# Tuning a minibinder for a TonB-dependent siderophore receptor, swap by swap

The target was a TonB-dependent siderophore receptor from Gammaproteobacteria.

Target sequence: PPAGKARSRGLELDMAGKVTDSLSLIGSYAYTDARLTEDPDNNGNDLPNVARHTAALFLSRDFGSTSLISGDEVKAGIGARYVGKRAGDAANSFWLDNYTVADAFIAWKMPLSGYQLKWQLNVKNLFDKTYYPSSANNLRIAIGEPRQVVLQGSIDF

Starting minibinder: GSIEIEEEVEENRRVLIVTIYKGPWTIRIAADDEVFDVTEENIQKVIERQLESSPRAEALALQ

Every structure and outcome here reflects how a prediction model saw the interface, and none was measured in a lab.

## Round 1: Q50N/P55T

The swaps Q50N/P55T, both in the binder's helix, had a positive predicted effect. Like the longer glutamine, N50 hydrogen-bonded to target T32 and the backbone of target A51, but it rested against target V50 and A51 instead of T54. Binder P55 had touched target I26, G27, A56 and F58, whereas T55 found no lasting partner. Next door, binder R56 gained a salt bridge to target D14.

Removing a proline may have relaxed the helix, or the shorter amide may have fitted better. Neither swap was tested alone, so they shared the credit, and the pair became the running best.

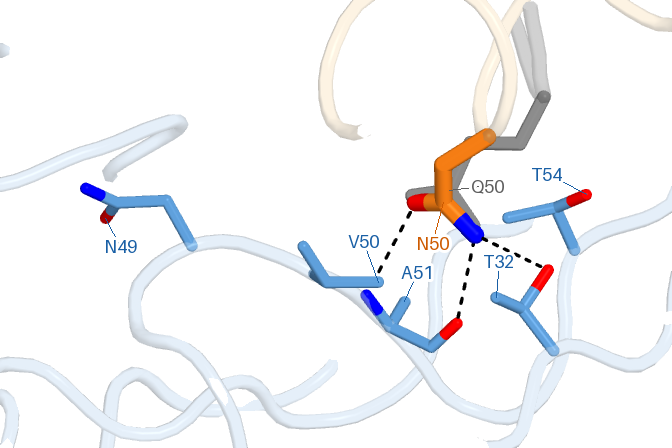
Q50N beside target T32, V50, A51 and T54, with the old side chain in gray, the new one in orange and target residues in blue. These views use one predicted model apiece and draw its polar contacts as dashes; the description keeps to bonds found in a majority of the models.

## Round 2: N50D/L62Y

Predicted binding held level with the helix swaps N50D/L62Y. D50 kept the asparagine's contacts and added a hydrogen bond from its backbone to target T54. Y62 still lay against target F105 and also reached target N122. Elsewhere, the backbone of binder Q63 bonded to target K75, while binder E58 lost its salt bridge to target R81. Gains and losses may have cancelled, and neither swap was kept.

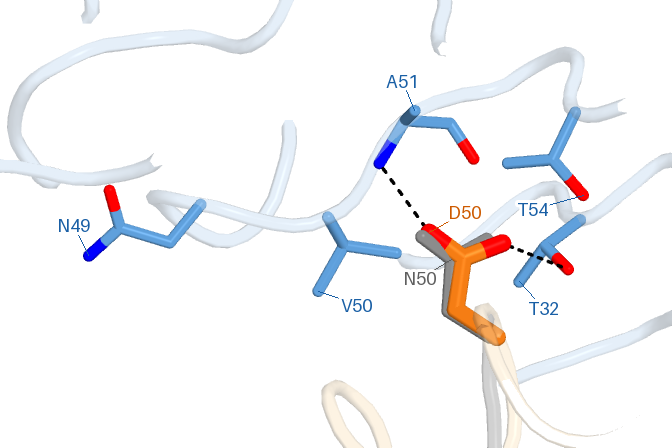
N50D with target T32, N49, V50, A51 and T54.

## Round 3: V35D

V35D, in the binder's third strand, made no real difference to the prediction. Valine had leaned on target R7, and aspartate did the same. An acid beside an arginine might suggest a salt bridge, but none appeared, and binder F36 lost touch with target L47. The running best kept its valine.

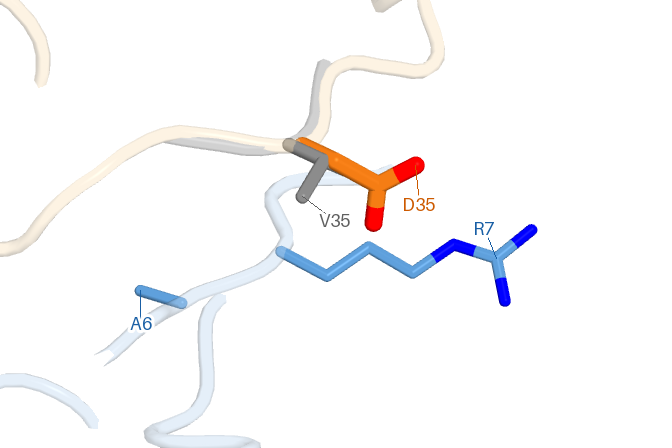
V35D next to target A6 and R7.

## Round 4: N50D

On its own, N50D had a neutral predicted effect. Aspartate again preserved the hydrogen bonds to target T32 and A51 and bonded through its backbone to target T54, while binder S53 picked up a hydrogen bond to target D14. Asparagine and aspartate are nearly the same shape, so a short polar side chain seemed to matter more here than charge. N50 stayed.

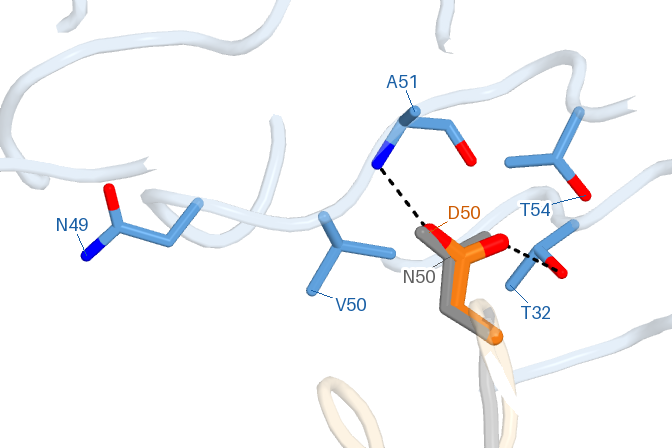
N50D among target T32, V50, A51 and T54.

## Round 5: L62Y

L62Y alone left the design about as likely to bind, by the model. The larger ring added contact with target N122 to that with F105. As in round 2, binder Q63 gained its bond to target K75 and binder E58 parted from target R81, which tied those shifts to the tyrosine. The exchange brought no net benefit, and L62 remained.

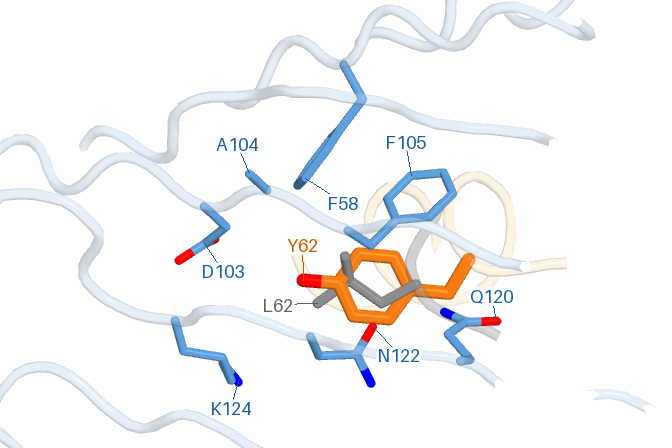
L62Y near target F105, Q120, N122 and K124.

## Round 6: D32Q

With D32Q in the third strand, predicted binding was essentially unchanged. Binder D32 had met target G10 through a hydrogen bond between backbones. Glutamine retained it, bonded to target S8 and lay along target R9 and G10. Pinning down a flexible polar side chain and pulling it from water can cost as much as its contacts return, which may have happened here. The swap was dropped.

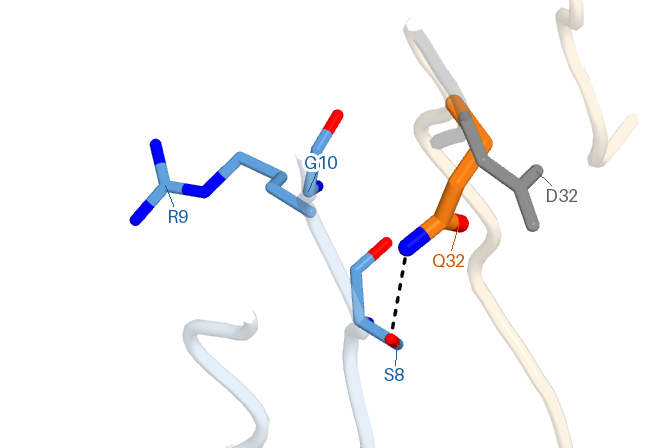
D32Q alongside target S8, R9 and G10.

## Round 7: S53N

The helix swap S53N neither helped nor hurt in the model. Serine had only grazed the target, while asparagine hydrogen-bonded to target E12 and pressed against E12 and A30. Binder S54 and L62 also gained packing, but binder E58 lost its salt bridge to target K124. This looked like another even trade, and the running best stood.

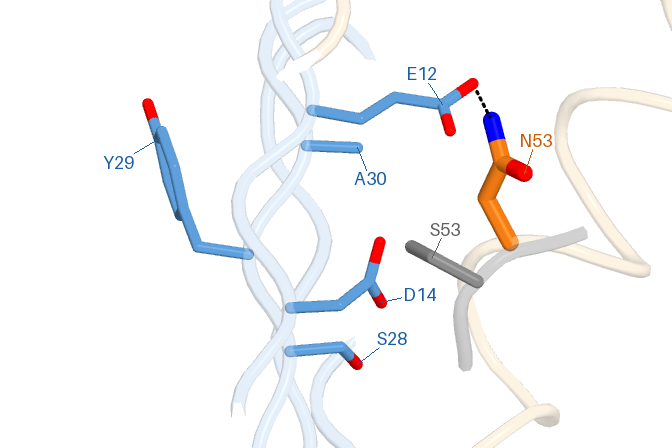
S53N facing target E12, D14, S28 and A30.

## Round 8: N50L/Q63H

Predicted binding was weaker with N50L/Q63H, in the binder's helix and at its tail. Leucine's side chain cannot form hydrogen bonds, and the links to target T32 and A51 gave way to packing against target S8 and V50. H63 lost the backbone bond that Q63 had made to target K118 and merely brushed target I26 and F105.

Other contacts moved too, with binder F36 leaving target R7 and L47. Losing the polar anchor at binder position 50 was a plausible cause, although the tail swap could have contributed. Both were discarded.

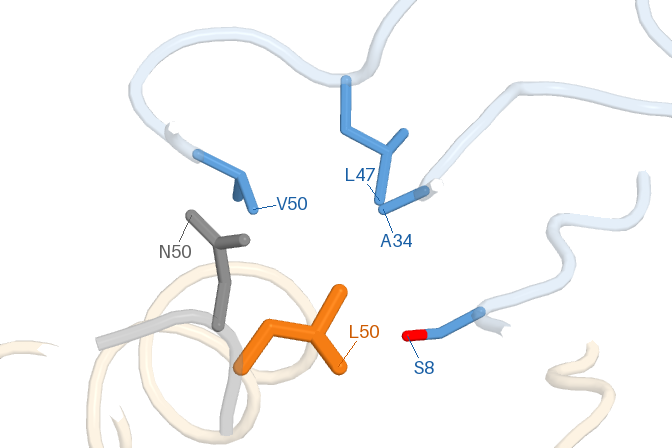
N50L with target S8, A34, L47 and V50, the old binder overlaid on the new pose.

## Round 9: R28A/E34D

R28A/E34D, both in the third strand, made the design less likely to bind, by the model. The backbone bonds survived, from binder position 28 to target D14 and from position 34 to target S8. Alanine, however, could not replace the arginine's salt bridge to target D14, and binder E58 also let go of target K124.

The latter bridge had vanished without a net penalty in round 7, so the missing arginine was the likelier explanation, though this pair could not prove it. Neither swap went forward.

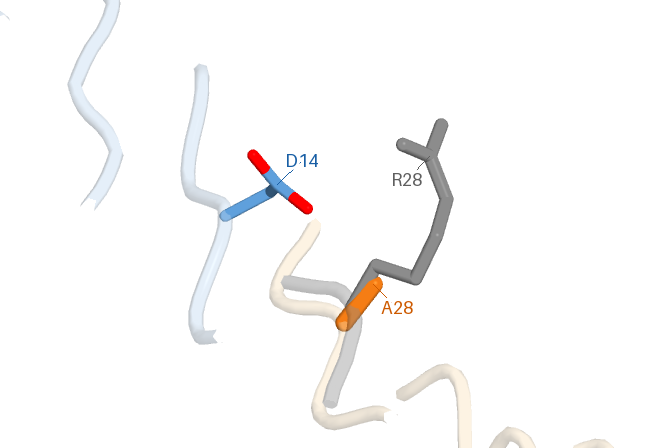
R28A opposite target D14.

## Round 10: D37N

The predicted effect of D37N, at the end of the third strand, was neutral. A salt bridge to target K5 became a hydrogen bond to the same lysine. A polar partner apparently sufficed there, even without a charge. The running best retained D37.

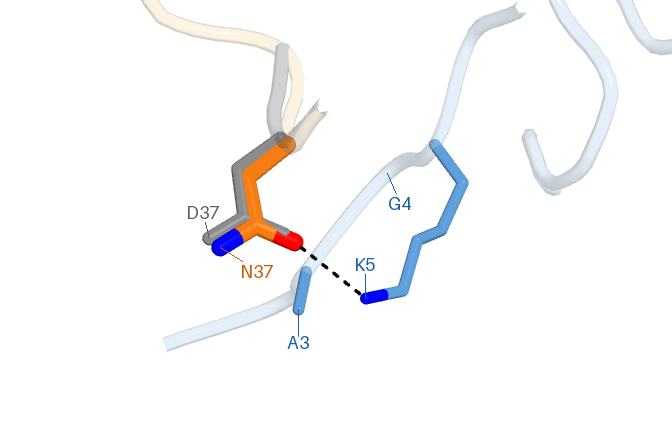
D37N by target A3, G4 and K5.

## Round 11: S54I

Predicted binding was stronger with the helix swap S54I. The small serine had hardly reached the target, but isoleucine settled onto the strand formed by target T54, A55 and A56. Farther along the helix, binder L62 gained contact with target K124.

That threonine and alanine stretch offered a largely nonpolar surface, and the branched hydrocarbon probably filled space that serine had left open. As a lone swap, S54I could take the credit, and it joined Q50N/P55T in the running best.

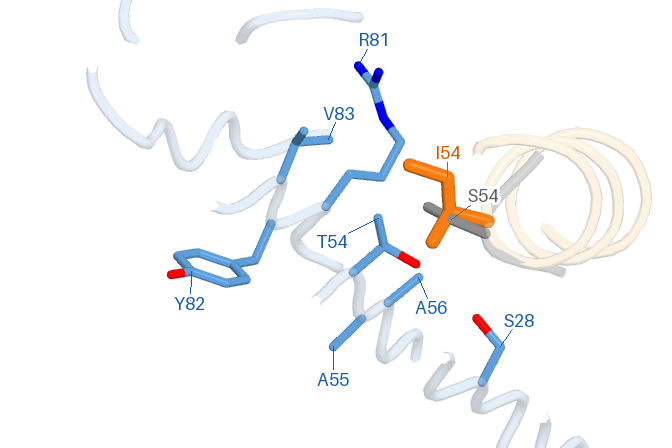
S54I with target T54, A55, A56 and R81.

## Round 12: P24D

P24D, in the loop before the third strand, left predicted binding where it was. Both proline and aspartate rested against target K18. As in round 3, placing an acid near a basic residue did not produce a salt bridge, perhaps because the charged tips were poorly aligned. P24 stayed.

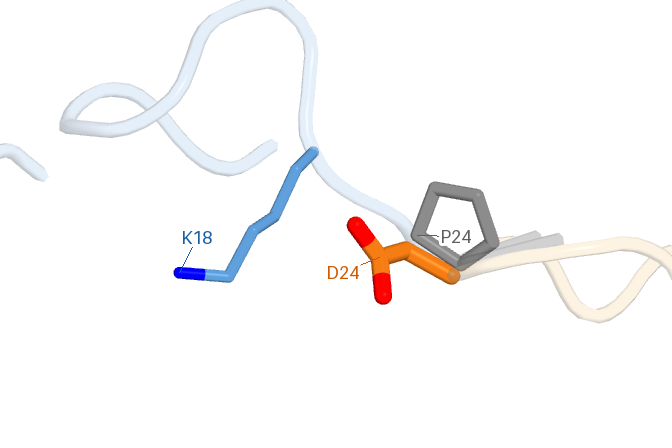
P24D beside target K18.

## Round 13: I27F

By the model, the strand swap I27F made binding no more or less likely. Isoleucine had skimmed target L13, D14 and M15, while phenylalanine made firmer contact with M15. Binder I29 also met target L13, but binder L62 slipped off target K124. Extra nonpolar bulk evidently did not pay everywhere, and the swap was set aside.

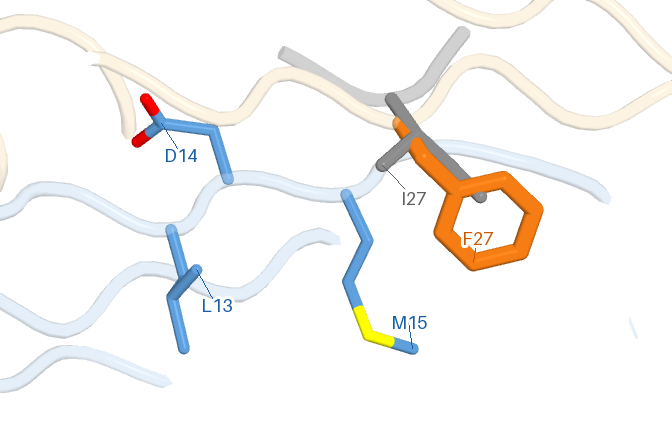
I27F near target L13, D14 and M15.

## Round 14: P24D/I47L

Combining loop and helix swaps in P24D/I47L gave a prediction on a par with the running best. D24 again touched target K18, and L47 took over the isoleucine's contact with target N49. Binder V38 and L62 lost their packing against target L36 and K124, respectively, at no apparent cost. Neither swap was adopted.

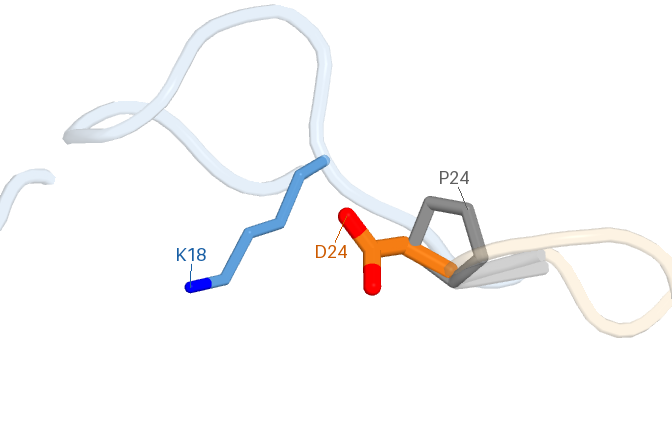
The P24D swap and target K18.

## Round 15: F36Y

F36Y, in the third strand, had no appreciable predicted effect. Tyrosine kept the backbone bond to target A6 and the packing against target A6, R7 and L47, and it added contact and a hydrogen bond with target S8. The V38 and L62 contacts that the binder lost in round 14 disappeared again. Either aromatic ring seemed to suit the site, and F36 remained.

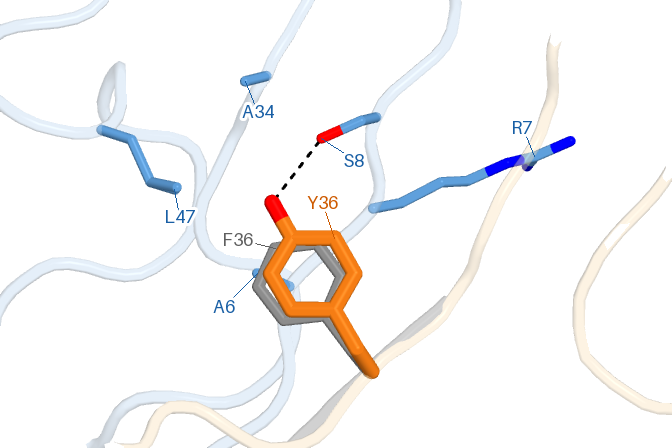
F36Y amid target A6, R7, S8 and L47.

## Round 16: D32S

Predicted binding stayed steady with D32S. Serine made the same backbone bond to target G10 as aspartate. With glutamine also neutral in round 6, this strand position appeared to contribute mainly through its main chain. The running best did not change.

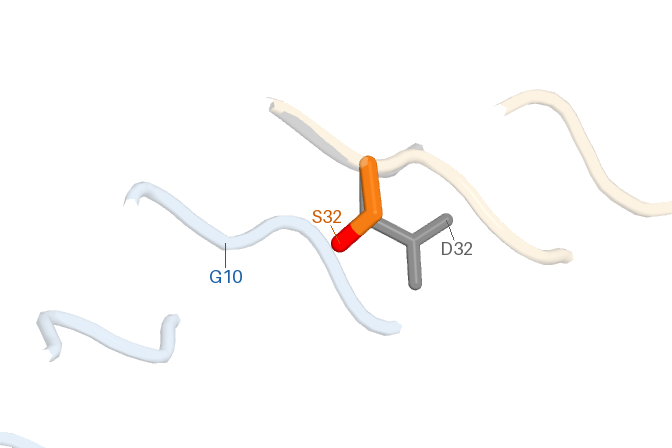
D32S across from target G10.

## Round 17: D32S/E34D

The strand pair D32S/E34D was neutral in the model, and was not kept. The backbone bonds to target G10 and S8 both persisted. Because E34D was tolerated here, the result strengthened the inference that R28A had caused the setback in round 9.

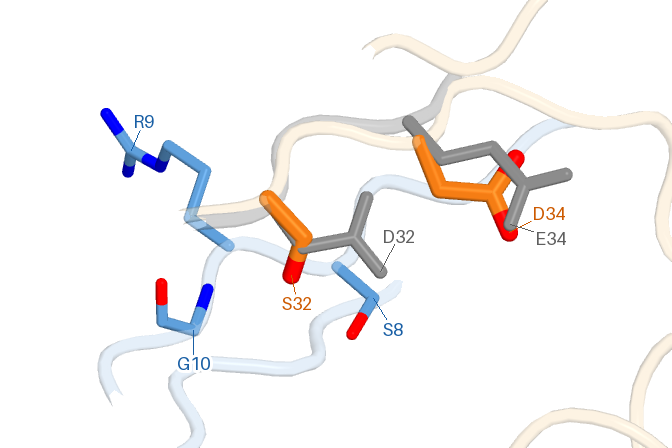
D32S/E34D along target S8, R9 and G10.

## Round 18: L60K/L62Y

L60K/L62Y, near the end of the helix, left predicted binding much the same. K60 maintained the contact with target I26 and reached target A16, probably using the hydrocarbon part of its side chain. Y62 stayed on target F105 but gave up packing against target N122 and K124, along with its backbone bonds to Q120 and N122.

Meanwhile, binder S53 hydrogen-bonded to target T54 and binder I54 touched target R81, possibly offsetting those losses. The pair was not carried forward.

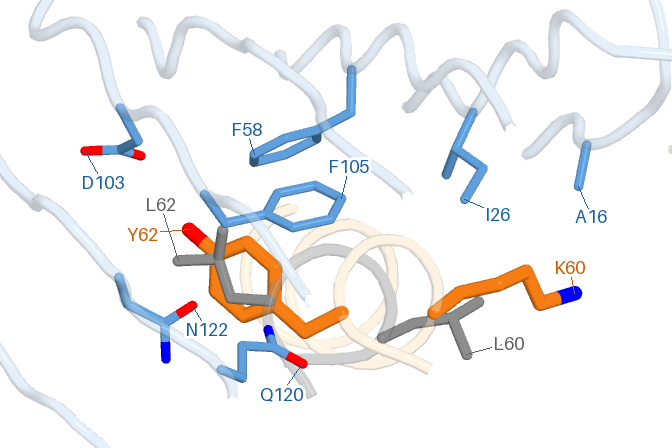
L60K/L62Y with target A16, I26, F105, Q120 and N122.

## The overall best

The best design came from round 11 and carried Q50N/S54I/P55T. Its predicted binding was stronger than that of the starting design, and the model was confident in its interface.

Final sequence: GSIEIEEEVEENRRVLIVTIYKGPWTIRIAADDEVFDVTEENIQKVIERNLESITRAEALALQ

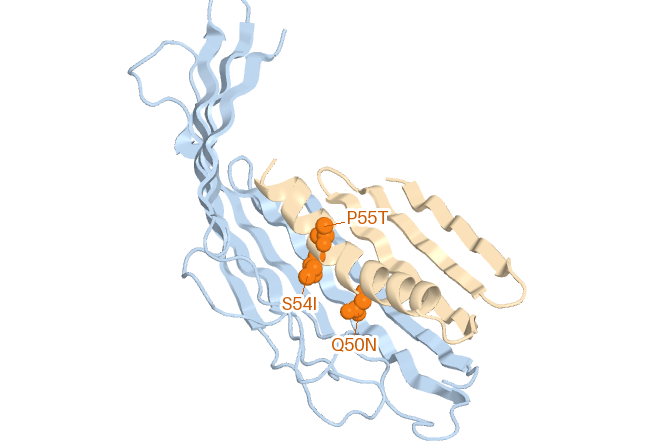
The whole final complex, with the target in pale blue, the binder in pale orange and side chains that differ from the start as orange spheres.

## What this target wants from a binder

The predictions favored a binder strand paired with the target's backbone from G4 to A16, held through alternating binder positions from 26 to 38. Along it, positions 32 and 34 accepted other polar side chains. Binder W25 covered target A16 to V19 and L25, though it was never varied, and either phenylalanine or tyrosine served at position 36. Binder R28, which bridged to target E12 and D14 in the final model, looked worth keeping positively charged.

On the binder's helix, the model favored a short hydrogen-bonding residue, asparagine or aspartate, at position 50 for target T32 and A51. It also favored nonpolar isoleucine at position 54 for target T54 to A56, the clearest single gain. Threonine in place of proline at binder position 55 belonged to a successful pair, although its own share was unknown. The helix end rested on target I26, F58 and F105 and tolerated other large side chains at positions 60 and 62.

The changes to avoid, judging from paired swaps, were making binder position 50 nonpolar and trimming away R28. Acids placed beside target R7 or K18, and extra hydrogen bonds to target S8, brought no predicted gain. The predictions favored preserving the strand pairing and polar anchors while filling the nonpolar gap beneath the helix.